# Mutating a minibinder against a Flavobacteriales ABC transporter ATPase

The target was an ABC transporter ATPase from a Flavobacteriales bacterium, possibly a single domain of it.

Target sequence: MQQIYKNLFPDLPGHCRVWIYTSNRIISSIESQEILKEIKSFVGSWQTHQKSLNADGTILLDRCLVFAVDEEIQSISGCSIDSSVKFVKSIGQKYNIDFFNRLNILLLKDENPLMVSYHELNNYKDAYLFNPNVETLAKMRSEWIVPVLDSTFI

Starting binder: MEMTEAEFEEAMRDYIALFRLQFRDPEEGNRALDEFQRSERFRAFVRYGKRNPDALEEFLRLVREL

Computed backbone of the complex, before any changes:
Amino acid sequence: MQQIYKNLFPDLPGHCRVWIYTSNRIISSIESQEILKEIKSFVGSWQTHQKSLNADGTILLDRCLVFAVDEEIQSISGCSIDSSVKFVKSIGQKYNIDFFNRLNILLLKDENPLMVSYHELNNYKDAYLFNPNVETLAKMRSEWIVPVLDSTFI
Amino acid sequence: MEMTEAEFEEAMRDYIALFRLQFRDPEEGNRALDEFQRSERFRAFVRYGKRNPDALEEFLRLVREL
Repeated sequence: MQQIYKNLFPDLPGHCRVWIYTSNRIISSIESQEILKEIKSFVGSWQTHQKSLNADGTILLDRCLVFAVDEEIQSISGCSIDSSVKFVKSIGQKYNIDFFNRLNILLLKDENPLMVSYHELNNYKDAYLFNPNVETLAKMRSEWIVPVLDSTFI
Repeated sequence: MEMTEAEFEEAMRDYIALFRLQFRDPEEGNRALDEFQRSERFRAFVRYGKRNPDALEEFLRLVREL
């Protein structure tokens, strides 16, 4: 299970810090294509002033915006999280999506993604969840999907 | 790094308050939750909950009220 995303952002080192923003709805294929272009333009702006900046972003499962940044090359801590939050807010306003409700949990049940509320989680003890609290790209590549019963979510 | 019962109850209330913050101020709530969920305090909270099922059940009950 944990190897599905082992090649996520393959040009970035595993120590990159990761942020995951989970949608409150399924994002259409057309919307996802548009949002992906906006994400790539946004992260490209991080690289404009620092040619060796290792950062990337994408949309996964038509449900999650994901950003990764190599903090060892750039001192971009508080600045990058603030700018990514403002960017994601603008996407949410444009497409009428709430990316900031961390009670929205993405599960994997019978090989299918399923969005549930946190308070329903006890009904899905036999499922896996996509852990929104992975700290690094290495952890996301290997440990993003965990059994509900083994998750740090609870 | 071991959390006491009192420290767990305080962290539980703080965590619930952060979820409530996100409904009032989504940007600040998301920032505060991200910071908390990456902290040693959160890791201790999780460890305590796994070792103490009744405490975890109380937390889940409070989450259901959000």

All structures and effects below came from a prediction model, and real binding may differ.

## Target Leu103 and the charged contacts

The first mutant carried F23L and was predicted to bind the target much less readily. Binder Phe23, in the first helix, had packed against target Leu103, and the mutant could not be placed with confidence. Leucine is also hydrophobic, so the ring's size or shape probably mattered.

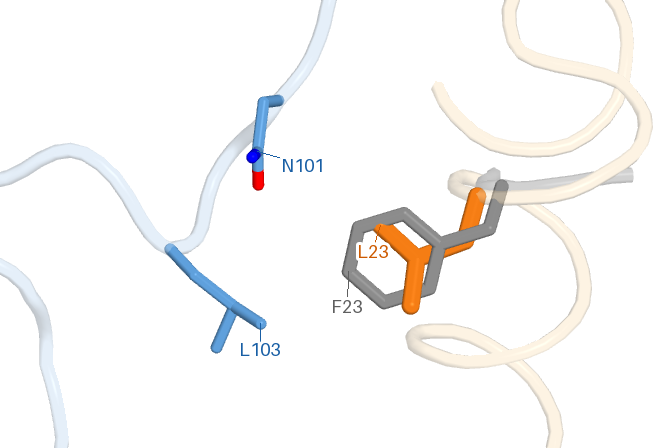
F23L overlaid on the incumbent's pose near Asn101 and Leu103, with the old side chain gray, the new one orange and target residues blue. Here and below, any dashes link polar atoms that lie close in one sampled model; the description keeps to bonds found in a majority of the models.

R38I on the target: a large predicted impairment. Although close to the like-charged target Arg17, Arg38 in the binder's second helix had hydrogen-bonded to the backbone of target Val18 and Glu135. An isoleucine side chain cannot make such bonds, which may explain why no reliable pose emerged.

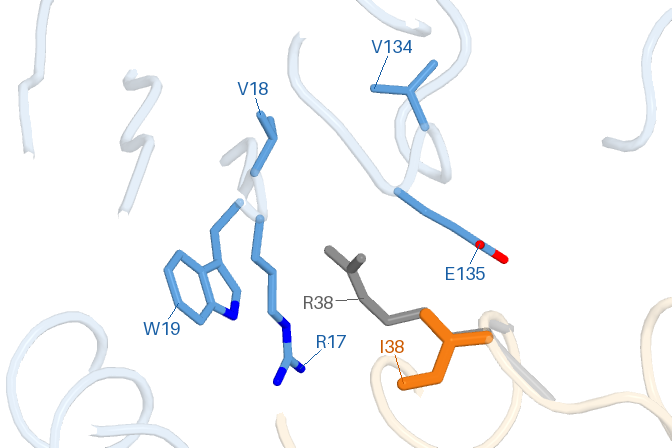
R38I overlaid on the incumbent's pose near target Arg17, Val18 and Glu135.

Mutant R43A was predicted to be strongly affinity-lowering. Arg43, in the binder's third helix, had formed a salt bridge with target Glu135. Alanine removed both charge and reach, plausibly leaving that acid without a partner, and the placement became uncertain.

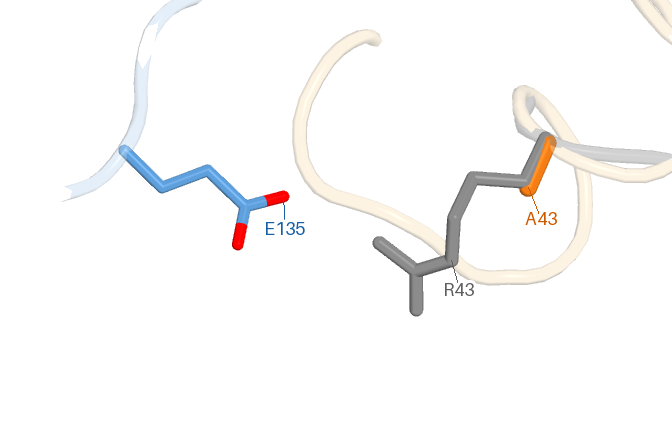
R43A overlaid on the incumbent's pose beside target Glu135.

Bearing E27R, the binder was expected to bind less strongly. Its second-helix Glu27 had rested on target Val85 and Lys89, forming a salt bridge with the lysine. The mutant's pose was unresolved, but reversing the charge presumably turned attraction into repulsion.

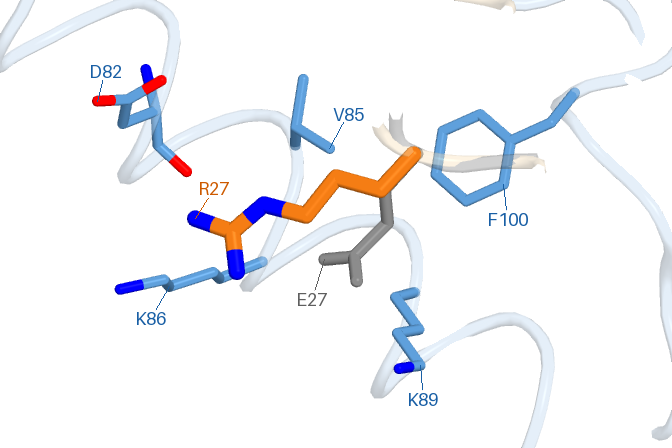
E27R overlaid on the incumbent's pose near target Val85 and Lys89.

## The binder's fourth helix

As a result of L60Y, predicted affinity decreased. Binder Leu60 had fitted against target Tyr118 and Ile154. The larger, more polar tyrosine may have been hard to accommodate there, though the model gave no dependable pose to confirm it.

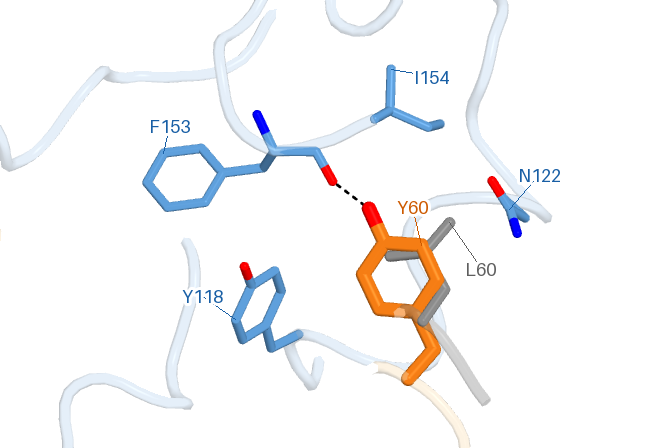
L60Y with target Tyr118, Asn122, Phe153 and Ile154.

With F59K, the binder was modelled as binding far less readily and lost its well-defined placement. Its Phe59 had only grazed target Tyr118, too little contact to explain the drop. The ring may instead have supported the binder's own helix packing, a poor job for a charged lysine.

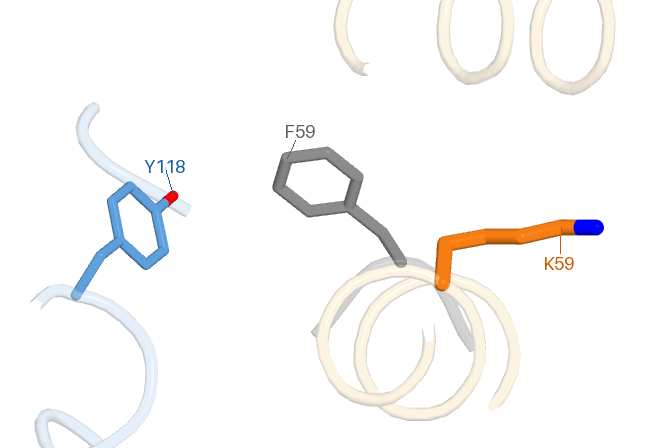
F59K overlaid on the incumbent's pose beside target Tyr118.

R64K on the target: a large predicted improvement. Binder Arg64 had scarcely reached target His119, whereas lysine, with the same charge and a smaller tip, packed against it. Elsewhere, binder Tyr15 gained packing and a hydrogen bond with target Tyr118, and binder Asp34 formed a salt bridge with target Arg102.

Binder Arg43 lost its bridge to target Glu135, binder Lys50 its bond to the target Asp150 backbone, and binder Val63 its packing on target Tyr118. The gain may therefore have reflected a resettling of the whole interface, in which the Arg43 bridge was dispensable. R64K became the incumbent.

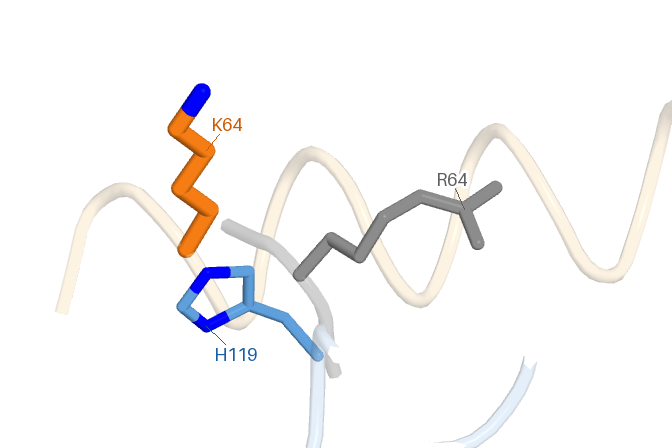
R64K beside target His119.

## The second helix and the binder's C-terminal end

Mutant N30D was predicted to lower affinity sharply relative to the new incumbent. Binder Asn30 had lain against target Phe100 and hydrogen-bonded to target Arg102. An acid might seem a good partner for arginine, yet no trustworthy pose was found, perhaps because burying a charge beside Phe100 cost too much.

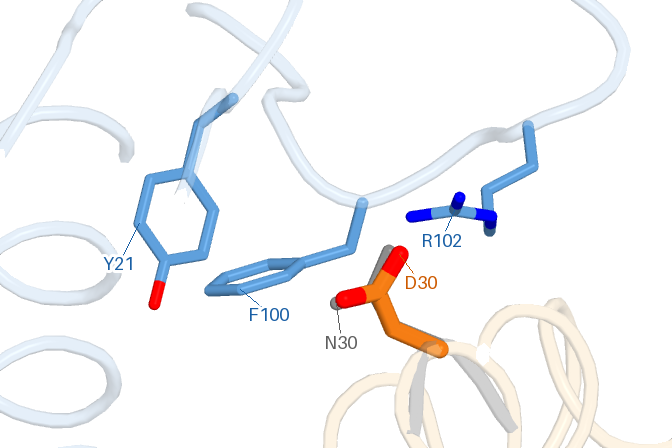
N30D overlaid on the incumbent's pose near target Tyr21, Phe100 and Arg102.

Bearing F59Q, the binder was expected to bind much less strongly. In the incumbent, its Phe59 now packed against target Tyr118. Neutral glutamine left the complex as uncertain as lysine had, suggesting that charge alone had not been the problem.

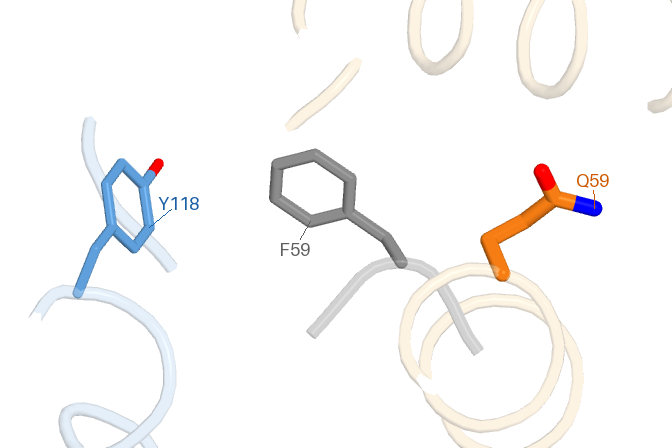
F59Q overlaid on the incumbent's pose beside target Tyr118.

With F59I, computed affinity fell steeply, and the pose was again unreliable. Isoleucine kept the hydrophobic character but not the flat ring that had met target Tyr118. Together, the substitutions at binder position 59 pointed to a need for phenylalanine's shape, whether for that contact or for the fold.

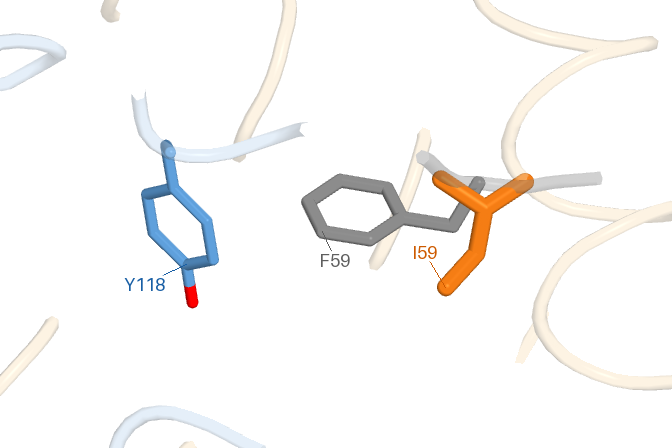
F59I overlaid on the incumbent's pose beside target Tyr118.

The mutant carrying R38E was predicted to bind far less readily and could not be firmly placed. By now, binder Arg38 lay against target Asn133 and Glu135 and hydrogen-bonded to the Val134 backbone. Glutamate may have been repelled by Glu135, but the earlier isoleucine result suggested that losing arginine's reach and hydrogen-bond donors was itself costly.

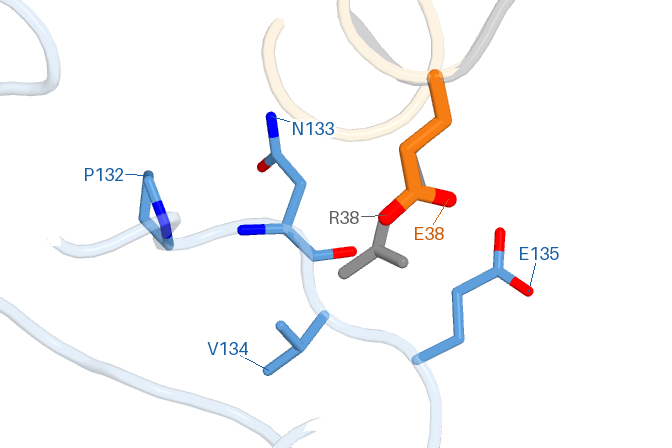
R38E overlaid on the incumbent's pose near target Asn133, Val134 and Glu135.

L66D on the target: a severe predicted impairment. Leu66, the binder's last residue, had joined Phe19 and Phe23 in covering target Leu103. A short, charged aspartate probably suited this hydrophobic cluster poorly, and the model settled on no clear pose.

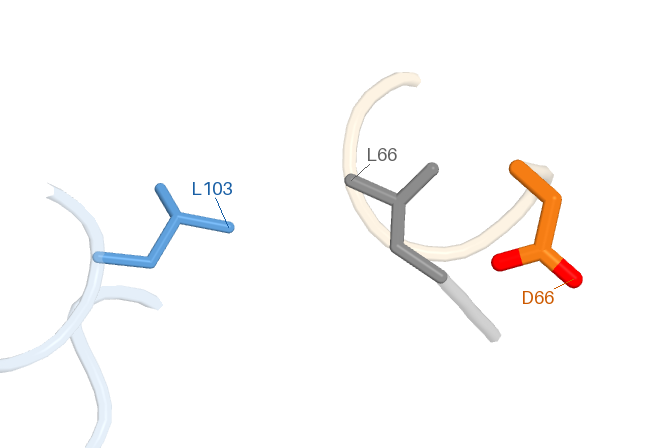
L66D beside target Leu103.

## The target's C-terminal tail and Phe100–Arg102 loop

Mutant K50I was predicted to be strongly affinity-lowering. Lys50, in the binder's third helix, had packed against target Ile154. Isoleucine could in principle do likewise, so that contact did not explain the uncertain placement. Lysine's length or its ability to donate hydrogen bonds may have mattered.

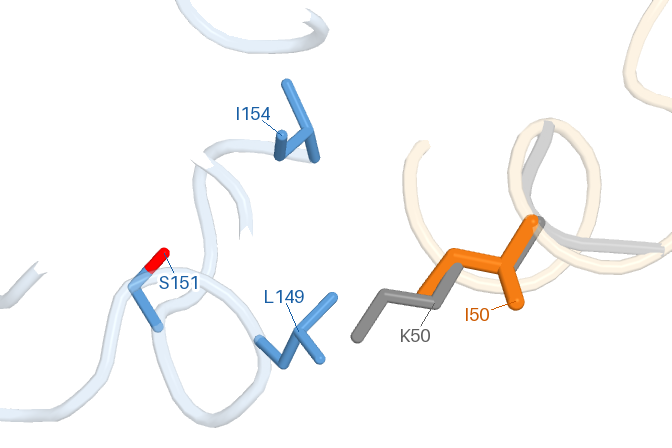
K50I overlaid on the incumbent's pose near target Leu149, Ser151 and Ile154.

Bearing Q22N, the binder was modelled as binding much less strongly. Its first-helix Gln22 had packed on and hydrogen-bonded to target Asn101, while also bonding to the Arg102 backbone. Asparagine kept the Arg102 bond and added one to the Phe100 backbone, but lost Asn101. The shorter amide apparently could not replace glutamine's fit along this loop.

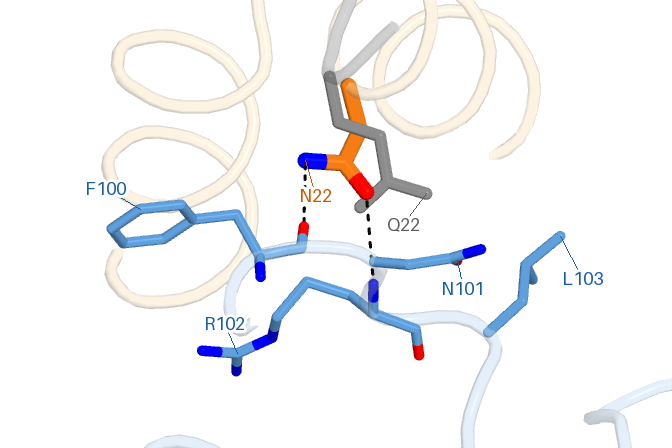
Q22N with target Phe100, Asn101, Arg102 and Leu103.

As a result of N30W, predicted affinity increased. Binder Asn30 had packed on target Phe100 and hydrogen-bonded to Arg102. Tryptophan gave up the bond but packed against both, and reached target Trp19, Tyr21, Ile81 and Val85. Its ring seemed to fill a largely hydrophobic pocket, consistent with aspartate's poor showing here.

Binder Glu27 gained contact with target Phe100, and the Arg43 bridge and Val63 packing returned. Binder Tyr15 lost its contacts with target Tyr118, and binder Arg38 its bond to target Val134. N30W joined R64K in the incumbent.

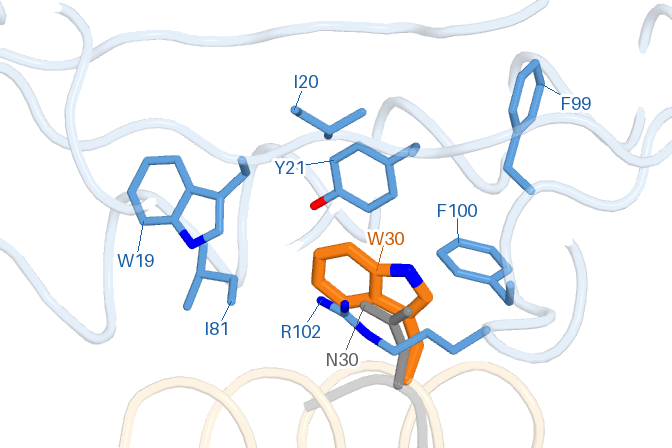
N30W among target Trp19, Tyr21, Ile81, Phe100 and Arg102.

With K50E, the binder was expected to bind less readily. In this incumbent, its Lys50 hydrogen-bonded to the backbone of target Leu149, Ser151 and Ile154. Glutamate merely brushed target Phe153, and new packing of binder Leu56 on target Thr152 did not compensate. Like isoleucine, glutamate cannot donate side-chain hydrogen bonds to backbone oxygens, a likely shared shortcoming.

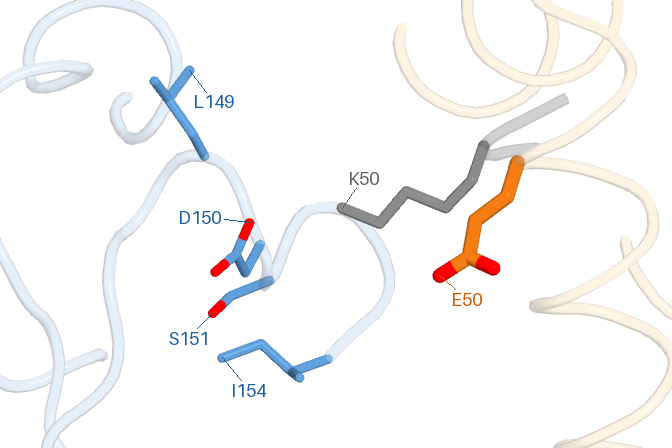
K50E near target Leu149, Asp150, Ser151 and Ile154.

Q37E on the target: a predicted improvement. Gln37, in the binder's second helix, had hydrogen-bonded to target Arg102 and rested on Asn133. Glutamate made a salt bridge with Arg102 and a hydrogen bond with Asn133, so the benefit probably came from adding a complementary charge at nearly the same size.

Binder Tyr15 regained packing on target Tyr118, while binder Val63 lost it. Binder Arg38 again met target Asn133 and the Val134 backbone. Q37E was carried forward in the incumbent.

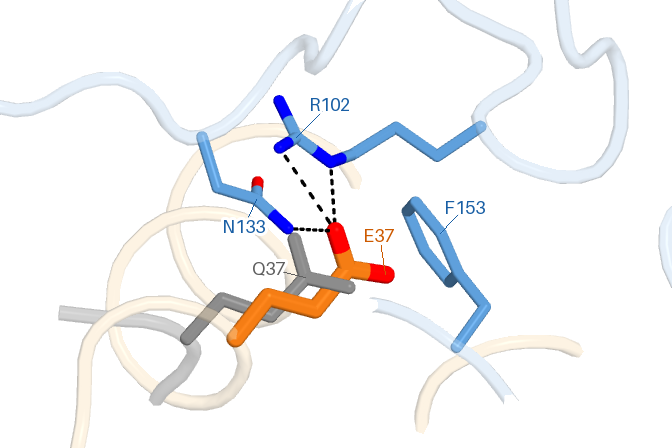
Q37E with target Arg102, Asn133 and Phe153.

Mutant P26F was predicted to weaken binding greatly. Like Pro26 at the start of the binder's second helix, phenylalanine packed on target Phe100. However, binder Gln22 and Glu27 lost their packing on Phe100, and binder Tyr15 lost target Tyr118. The bulky ring may have displaced its neighbors, or proline's rigidity may have helped position the helix.

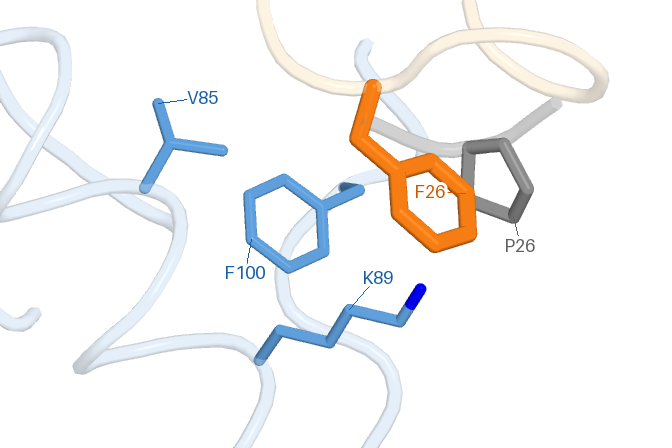
P26F near target Val85, Lys89 and Phe100.

## The whole interface

The best design combined R64K, N30W and Q37E. It had a confidently modelled interface and was predicted to bind far better than the starting binder.

Final binder: MEMTEAEFEEAMRDYIALFRLQFRDPEEGWRALDEFERSERFRAFVRYGKRNPDALEEFLRLVKEL

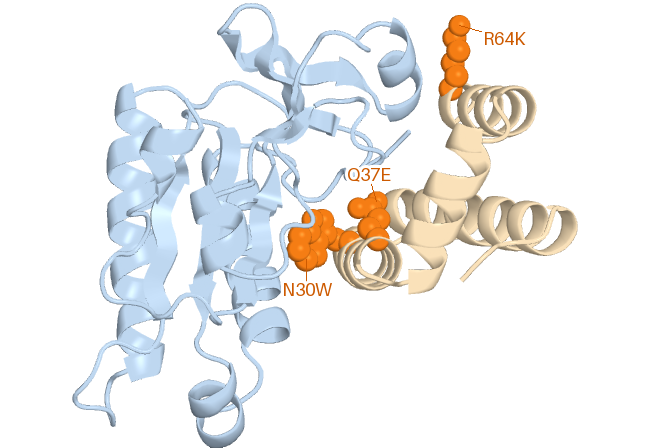
The final complex, with the target pale blue, the binder pale orange and the mutated side chains as orange spheres.

The predictions favored a large aromatic at binder position 30, filling the pocket lined by target Trp19, Tyr21, Ile81, Val85 and Phe100. Around it, they favored acids facing target bases: Glu37 and the untested Asp34 at Arg102, and Glu27 at Lys89. Binder Gln22 and the compact Pro26 suited the target's Phe100–Arg102 loop.

Hydrophobic contacts were best left to binder Phe23 and Leu66 at target Leu103, and to binder Phe59 and Leu60 at target Tyr118. Lysine was preferred to arginine at binder position 64, beside target His119. Long, basic side chains were favored at binder positions 38 and 50, where they could bond to the target's backbone, and at 43, near target Glu135.

The changes to avoid, by these predictions, were charge reversals at binder positions 27, 38 and 50, acids at 30 and 66, extra bulk at 26 and 60, shorter side chains at 22, 38, 43 and 50, and loss of the rings at 23 and 59.